The target is a Gp138 family membrane-puncturing spike protein from Lactobacillaceae, possibly a single domain of it: MPKKRKVAIDAKNKQTTFLKGVFSDYLKTIINCHMIGRIISYDRDSHRCDVQPLPLQSDGDKRATLTEVIMPASLYLNDKLTISVGSVVWVGFCDREMDNWNGKSNYTLATKRMHSLQDAVVEAVIES

The starting binder is a nanobody (VHH): EVQLVESGGGLVQAGGSLRLSCVASGITVEDDILAWYRQPPGNERDWVATIIGERLTYADSVKGRFTVSRDNAKNTLYLQMNSLEPEDTATYYCWDFDNEIWGQGTLVTVSS

Computed backbone of the complex, before any changes:
């Protein structure tokens, strides 16, 4: 295969590469996938916890607290696992909002939220 | 230097009330994530309550009986404990999640 000459690439190729880089960075900032955080409160009756993200913002400020994060049955029913305030957890964000989710039934969406910090579940305990 | 100093502990009869204080320096109680913990004699520390901004959350064992508040002018966090039971006997600690600093603790003894 012939080598591409980066110096010979015209200005539209450099502009396209820059725009793809800017667009890619933008998408990464608005699509929430996972967050590592520390449990700061845990309601065992409702199986919900609040999680403080461990990564700071670029200016050193704290990120918004993730509130009412779902603690799944796979974790709270595991008698070999201790989960407490102070535990470090891996949090996942659902592709679709969960406002009308109730148990095992299908539900209709109430909002257009996608990949939102509001729709969070603890997926794993990293440090107990 | 960050420092948390608890006070207000003592001996109280079951059914009684007590208010604990945690005076902070080196931080602003409004800005940090703060919590109350307690350590019963011979046991591990147990989480009691967390305050972040205006959000208050409580352990199941104390809901409805304990209330957290703060006085920003005095840079002080409070724990109002009502309807106390002997199992509430513990050393109570103030904790700062942001700096990972404990206070010295204040002993609460609830007699039956």
């Amino acid at each position: 295969m012939p080598k591409k000459r980066k110096v010979a690439i015209d200005a539209k190729n450099k502009q396209t590469t820059f725009l793809k880089g800017v667009f890619s960075d933008y998408l990464k900032t608005i699509i929430n996938c996972h967050m590592i955080g520390r449990i700061i409160s845990y309601d065992r009756d409702s199986h919900r916890c609040d999680v403080q993200p461990l990564p700071l913002q670029s200016d050193g400020d704290k990120r918004a607290t993730l509130t009412e994060v779902i603690m799944p049955a796979s974790l709270y029913l595991n008698d070999k696992l201790t989960i407490s305030v102070g535990s470090v957890v891996w949090v996942g964000f659902c592709d679709r909002e969960m406002d009308n989710w109730n148990g095992k039934s299908n539900y209709t969406l109430a909002t257009k939220r996608m990949h939102s910090l509001q729709d969070a579940v603890v997926e794993a305990v990293i440090e107990s | 230097e960050v420092q948390l100093v608890e006070s207000g502990g003592g001996l109280v009869q079951a059914g009684g009330s007590l208010r604990l204080s945690c005076v902070a320096s080196g931080i602003t109680v409004e800005d940090d994530i703060l919590a109350w913990y307690r350590q019963p004699p011979g046991n591990e520390r147990d989480w009691v309550a967390t305050i972040i901004g205006e959000r208050l959350t409580y352990a199941d064992s104390v809901k409805g009986r304990f209330t957290v508040s703060r006085d920003n002018a005095k840079n002080t966090l409070y724990l109002q404990m009502n309807s106390l039971e002997p199992e509430d006997t513990a050393t109570y600690y103030c904790w700062d999640f942001d700096n990972e600093i404990w206070g010295q603790g204040t002993l609460v003894t609830v007699s039956s």

The site centres on target strand residues R38 to D43, D50 and Q52, with loops supplying R44, D45, K62, T65, T67, E68 and V85. It offers hydrophobic surface at I40 and V85 amid polar and charged groups. Numbering runs sequentially along each chain, without an antibody scheme.

All structures and changes in binding here come from prediction, not experiment. Each variant is built on and compared with the incumbent, the best design so far.

## Variant 1

D31E + L56P alters the binder's CDR1, where the D31 backbone hydrogen-bonds to target K62, and CDR2, where L56 makes no steady contact. Predicted binding is much weaker, with no reliable pose. Glutamate could keep a backbone bond, so proline distorting CDR2 is the likelier, though unproven, cause.

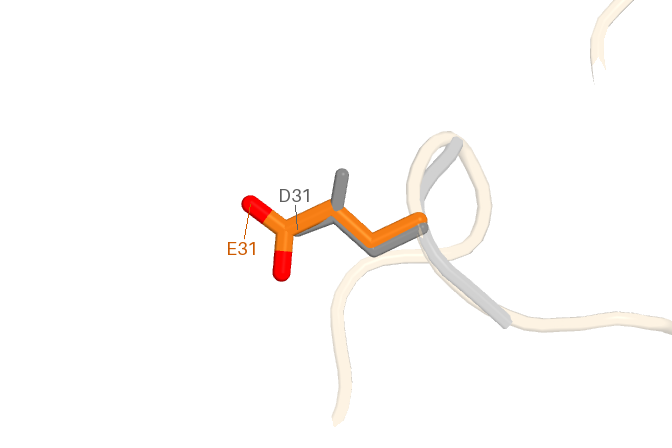
D31E laid onto the earlier pose, with the old side chain gray and the new one orange; target residues, blue in these close-ups, are too distant to appear. Dashes in these pictures mark polar contacts in a single prediction; some don't hold up in repeat predictions, and the text doesn't count them.

## Variant 2

F97Y + E100D changes CDR3. F97 lies against target R38, I40 and V85 and bonds to R38 through its backbone, while E100 forms a salt bridge with R38. The variant comes out far behind in the prediction and cannot be placed confidently. The added hydroxyl may suit the hydrophobic patch poorly, or the shorter acid may miss its partner.

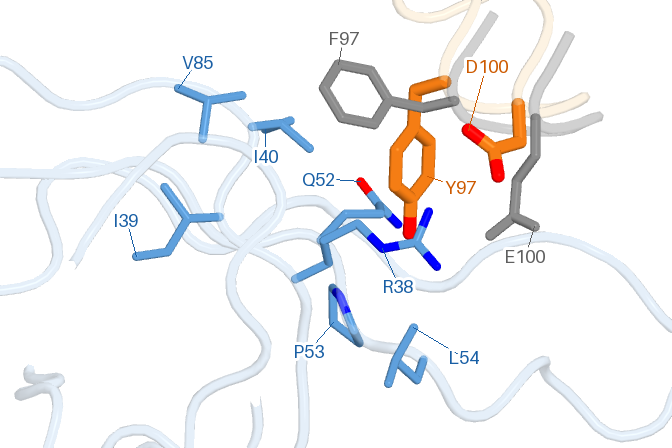
F97Y + E100D with target R38, I40, V85 and nearby residues.

## Variant 3

D31W + T50F replaces D31, with its backbone bond to target K62, and CDR2's T50, which touches target I40 and hydrogen-bonds to its backbone. This is expected to be a much weaker binder, and its placement is uncertain. Phenylalanine lacks threonine's hydroxyl, and either large ring could crowd the interface.

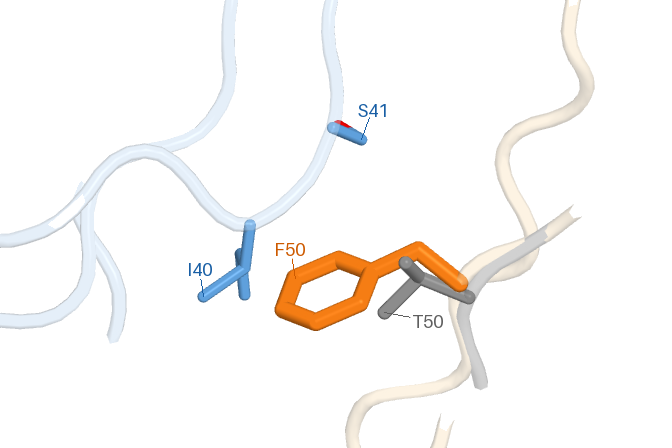
T50F laid onto the earlier pose, with target I40 and S41.

## Variant 4

T50M + F97Q changes two binder residues that rest on target I40, one also bonding to its backbone and the other reaching R38 and V85. The pair is expected to reduce affinity sharply.

The pose shifts. M50 touches target I40 and S41 without the hydrogen bond, while Q97 touches I40 and bonds to target Q52 and, by its backbone, K62. Binder D31 and I33 lose their contacts. The new bonds apparently cannot repay the disrupted packing.

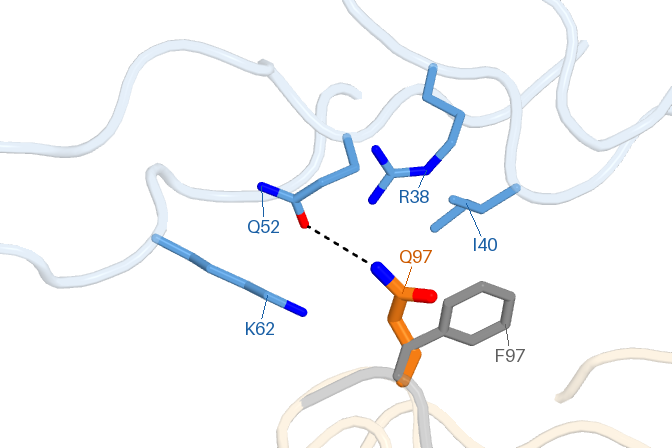
F97Q with the old binder laid onto the new pose, beside target R38, I40, Q52 and K62.

## Variant 5

I52D + D98P replaces CDR2's I52, which contacts target I40 and T65, and CDR3's D98, which rests against target K62 in a salt bridge. Predicted binding falls steeply, and no dependable pose emerges. Placing a charge beside target I40 may be costly, and proline both removes an ion pair and constrains the loop.

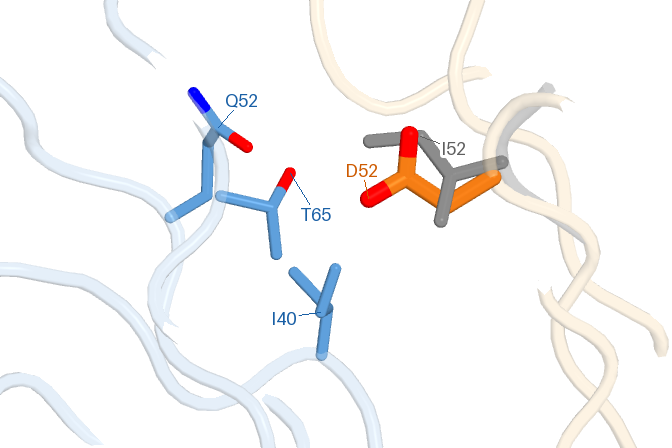
I52D laid onto the earlier pose, with target I40, Q52 and T65.

## Variant 6

I33A + I52P removes two binder isoleucines: CDR1's I33 sits against target I40 and Q52, and I52 against I40 and T65. The prediction puts this variant far behind, without a convincing pose. Both changes probably uncover target I40, and proline may also bend CDR2.

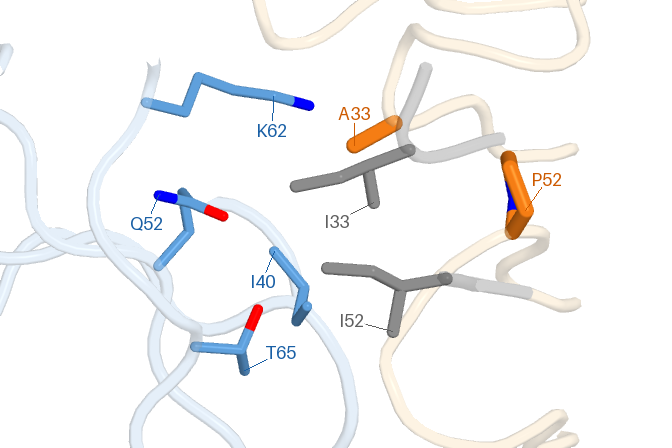
I33A + I52P with target I40, Q52, K62 and T65.

## Variant 7

T28D + F97R changes CDR1's T28, which has no lasting contact, and F97, which covers target R38, I40 and V85. A much weaker binder is expected, and the complex is poorly defined. Arginine is the natural suspect, bringing positive charge to a hydrophobic patch beside target R38.

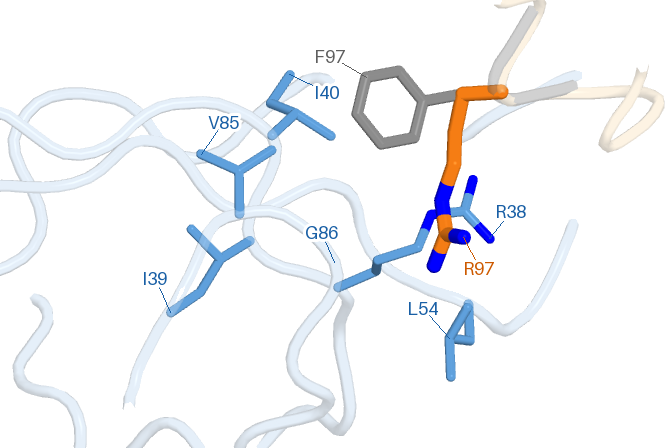
F97R laid onto the earlier pose, with target R38, I40, V85 and their neighbours.

## Variant 8

D31E + R55Y pairs a change at D31, backbone-bonded to target K62, with one at CDR2's R55, which touches target D50 and T67 and forms salt bridges with D50 and E68. Predicted binding is far weaker, with no trustworthy pose. Tyrosine cannot balance two acids, which plausibly explains much of the loss.

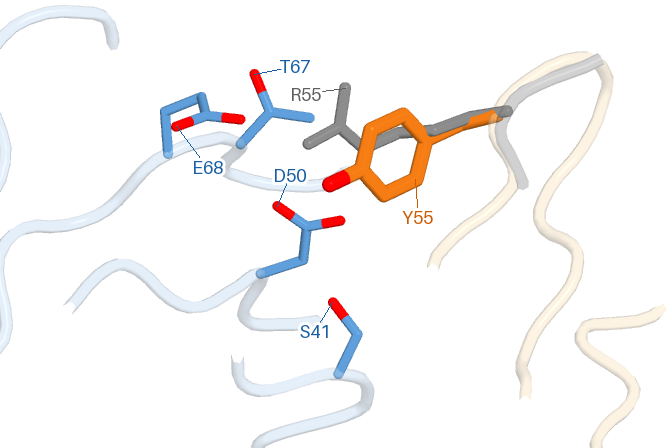
R55Y laid onto the earlier pose, with target S41, D50, T67 and E68.

## Variant 9

I33T + I52N puts polar residues in place of the two isoleucines on target I40, which also reach target Q52 and T65, respectively. The variant comes out ahead in the prediction and becomes the incumbent, carrying both mutations forward.

Both new residues still touch target I40. T33 now hydrogen-bonds to target K62 and N52 to target T65, although binder E100 loses its salt bridge with R38. Adding bonds while keeping I40 covered may explain the gain, but neither mutation can be credited alone.

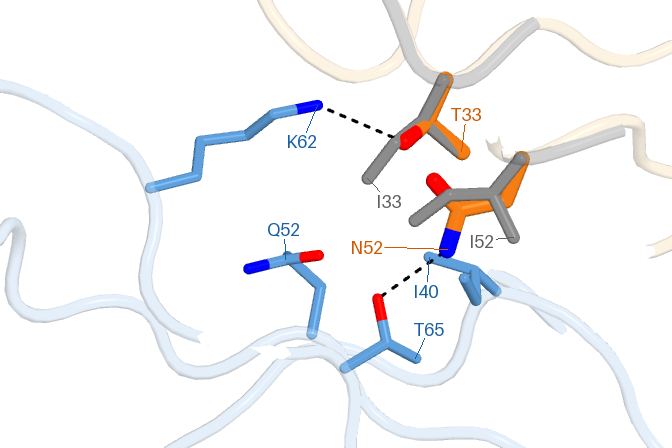
I33T + I52N with target I40, Q52, K62 and T65.

## Variant 10

D32E + N52L alters CDR1's D32, which only grazes target K62, and N52, which touches target I40 and bonds to T65. These mutations are expected to reduce affinity greatly, and no pose is well supported. Leucine cannot make that bond, but neither could the original isoleucine, so leucine's shape or the longer E32 may also matter.

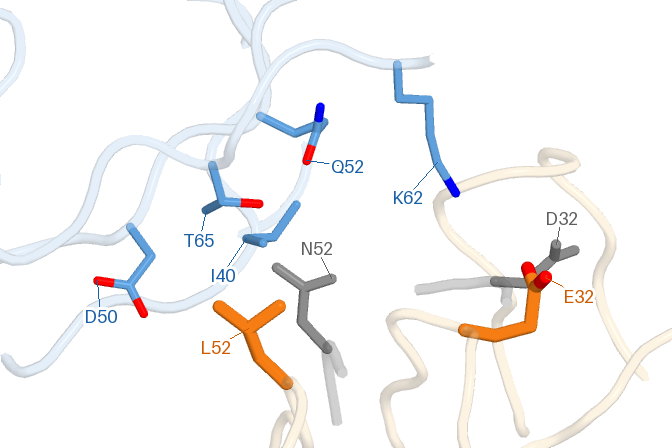
D32E + N52L with target I40, D50, Q52, K62 and T65.

## Variant 11

T33A + N52Y replaces the binder residues that touch target I40 while bonding to K62 and T65. The variant trails far behind in the prediction, with its placement unresolved. Alanine loses the hydroxyl and some packing surface, while tyrosine may be too large for asparagine's space.

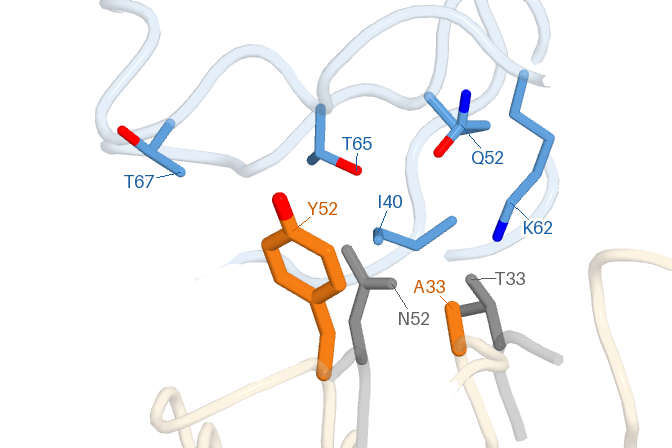
T33A + N52Y with target I40, Q52, K62, T65 and T67.

## Variant 12

T33L + T57N changes T33, which contacts target I40 and K62, and CDR2's T57, which touches and hydrogen-bonds to target S41. Predicted binding is about the same, so the incumbent stays.

L33 gives up the K62 bond and rests on target I40 and Q52, while N57 preserves both S41 interactions. Binder E100 regains its salt bridge, but N52 no longer packs against I40. These exchanges seem to cancel.

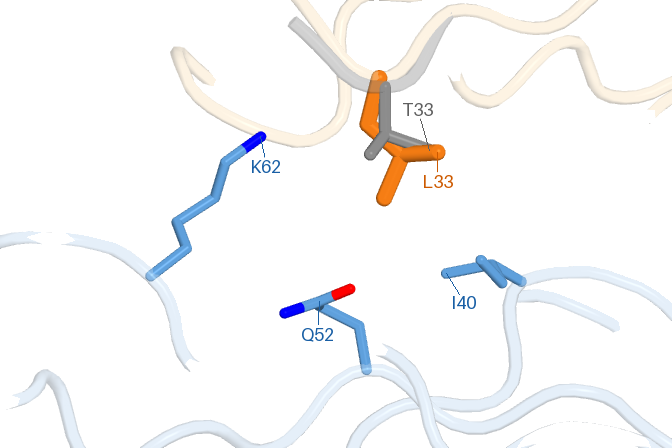
T33L with target I40, Q52 and K62.

## Variant 13

D32Y + N52A replaces D32, at the fringe of target K62, and N52, which meets target I40 and bonds to T65. The result is expected to be a weaker binder. Y32 still only brushes K62, and A52 scarcely reaches I40 or T65. The likely cost is asparagine's lost contacts, with nothing from tyrosine in return.

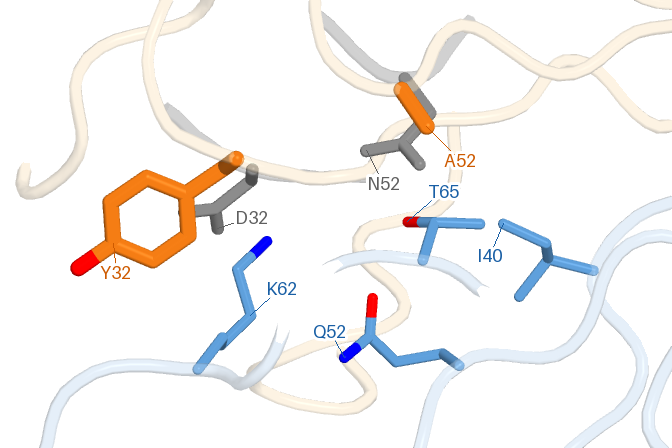
D32Y + N52A with target I40, Q52, K62 and T65.

## Variant 14

T33S + R55Y trims T33, which touches target I40 and bonds to K62, and replaces R55, the partner of target D50 and E68. Predicted binding is much weaker, and the binder has no settled pose. Serine loses a packing methyl group, but a second large loss involving R55Y points toward the missing salt bridges.

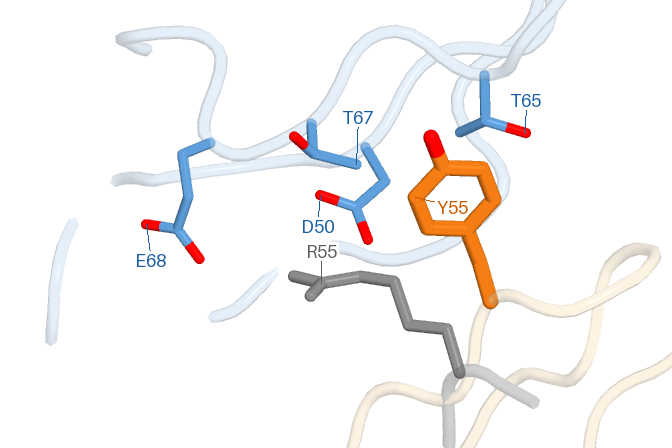
R55Y with target D50, T65, T67 and E68.

## Variant 15

D32L + D98L removes two binder acids near target K62: D32 hardly touches it, whereas D98 forms a salt bridge. The variant lands far behind in the prediction and lacks a credible pose. Leucines would leave this lysine without its acidic partner, a plausible penalty.

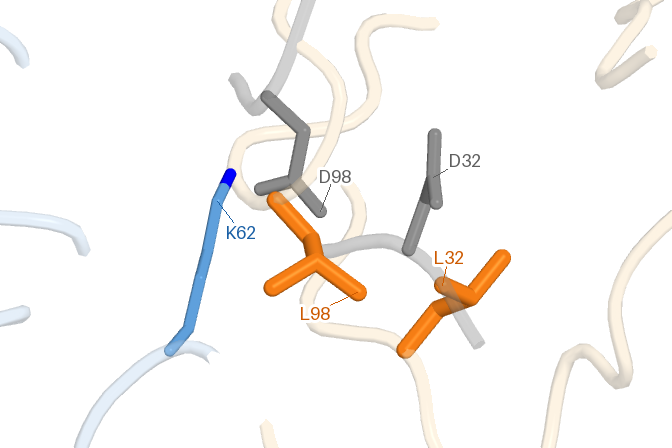
D32L + D98L with target K62.

## Variant 16

D31E + T33A changes both CDR1 residues that hydrogen-bond to target K62, with T33 also touching target I40. The pair is expected to reduce affinity.

E31 keeps the backbone bond and binder E100 regains its salt bridge, but A33 makes only glancing contact with I40 and K62. Alanine's small size probably accounts for the loss. The surviving pose suggests that D31E alone does not explain variants 1 and 8.

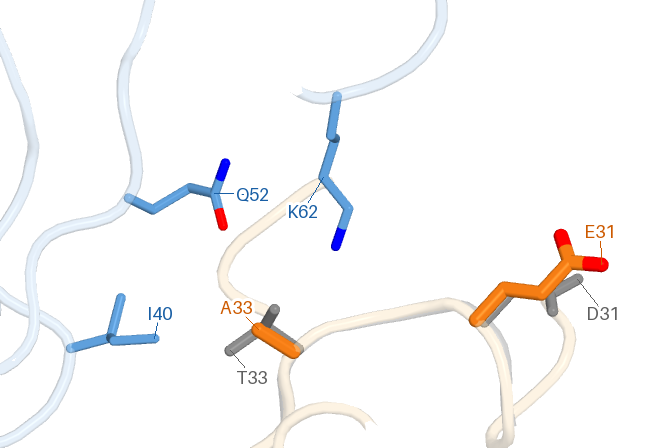
D31E + T33A with target I40, Q52 and K62.

## Variant 17

D31T + F97L replaces D31, backbone-bonded to target K62, and F97, which lies on target R38, I40 and V85. Predicted binding is weaker.

T31 keeps its bond, and L97 touches the same three residues while adding a backbone bond to R38. Binder Y37 now contacts target V85, and binder D98 pairs with R38. These contacts do not explain the decline; leucine may simply fill the patch less well than a ring.

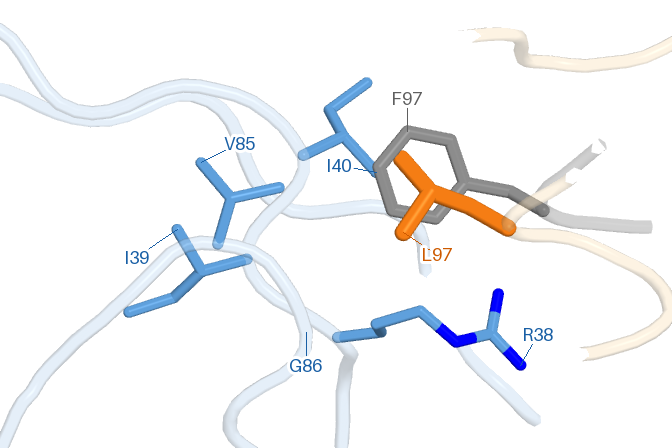
F97L with target R38, I39, I40, V85 and G86.

## Variant 18

T28D + T33I changes T28, which has no steady contact, and returns isoleucine to binder position 33, where threonine touches target I40 and bonds to K62. The mutations are expected to enhance affinity, and this variant becomes the incumbent.

I33 trades the K62 bond for packing against target I40 and Q52, and binder E100 recovers its salt bridge with R38. D28 makes no steady contact. Fuller hydrophobic packing is a reasonable explanation, though an indirect effect of D28 cannot be excluded.

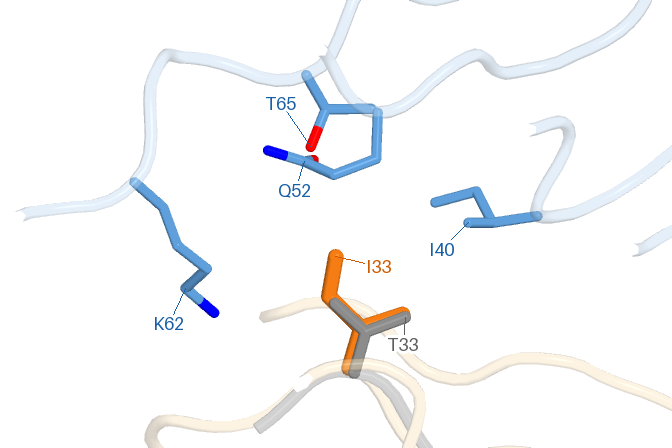
T33I with target I40, Q52, K62 and T65.

## Variant 19

I33A + T50A shrinks I33, which rests on target I40 and Q52, and T50, which touches I40 and bonds to its backbone. The variant comes out far behind in the prediction, with no reliable placement. Two alanines probably leave I40 poorly covered, and the threonine hydroxyl is gone.

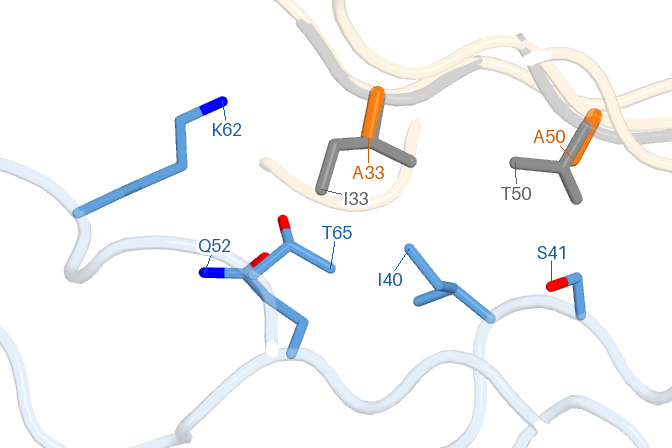
I33A + T50A laid onto the earlier pose, with target I40, S41, Q52, K62 and T65.

## What the target wants

The best design overall is variant 18: EVQLVESGGGLVQAGGSLRLSCVASGIDVEDDILAWYRQPPGNERDWVATINGERLTYADSVKGRFTVSRDNAKNTLYLQMNSLEPEDTATYYCWDFDNEIWGQGTLVTVSS

It differs from the start by T28D + I52N, has a confidently modelled interface, and is predicted to bind far more strongly.

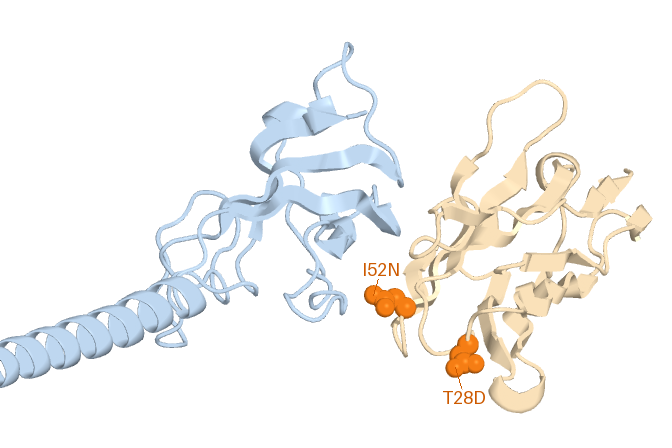
The final complex, with the target pale blue, the binder pale orange and side chains that differ from the start as orange spheres.

Because mutations come in pairs, preferences at single positions remain inferences. The predictions favor keeping target I40 well covered by a branched side chain at binder position 33, best of all isoleucine, along with threonine at 50 and phenylalanine at 97. Binder F97 also covers target R38 and V85, and framework W47, never varied, meets target S41 and V85.

Around this core, they favor neutral hydrogen-bonding residues: binder N52 for target T65, and threonine or perhaps asparagine at 57 for target S41. Binder position 31 reaches target K62 through its backbone. Complementary charges complete the interface, with binder R55 facing target D50 and E68, D98 facing K62, E100 facing R38, and framework K63 facing D43. Binder D60 remains near the like-charged target D43 and D45, an untested point.

The predictions argue against alanine or serine at binder position 33, replacing T50 or F97, and removing the charge at 55 or 98. Acidic, very small or bulky residues at 52 also accompany predicted losses, as do the prolines tried in CDR2 and CDR3.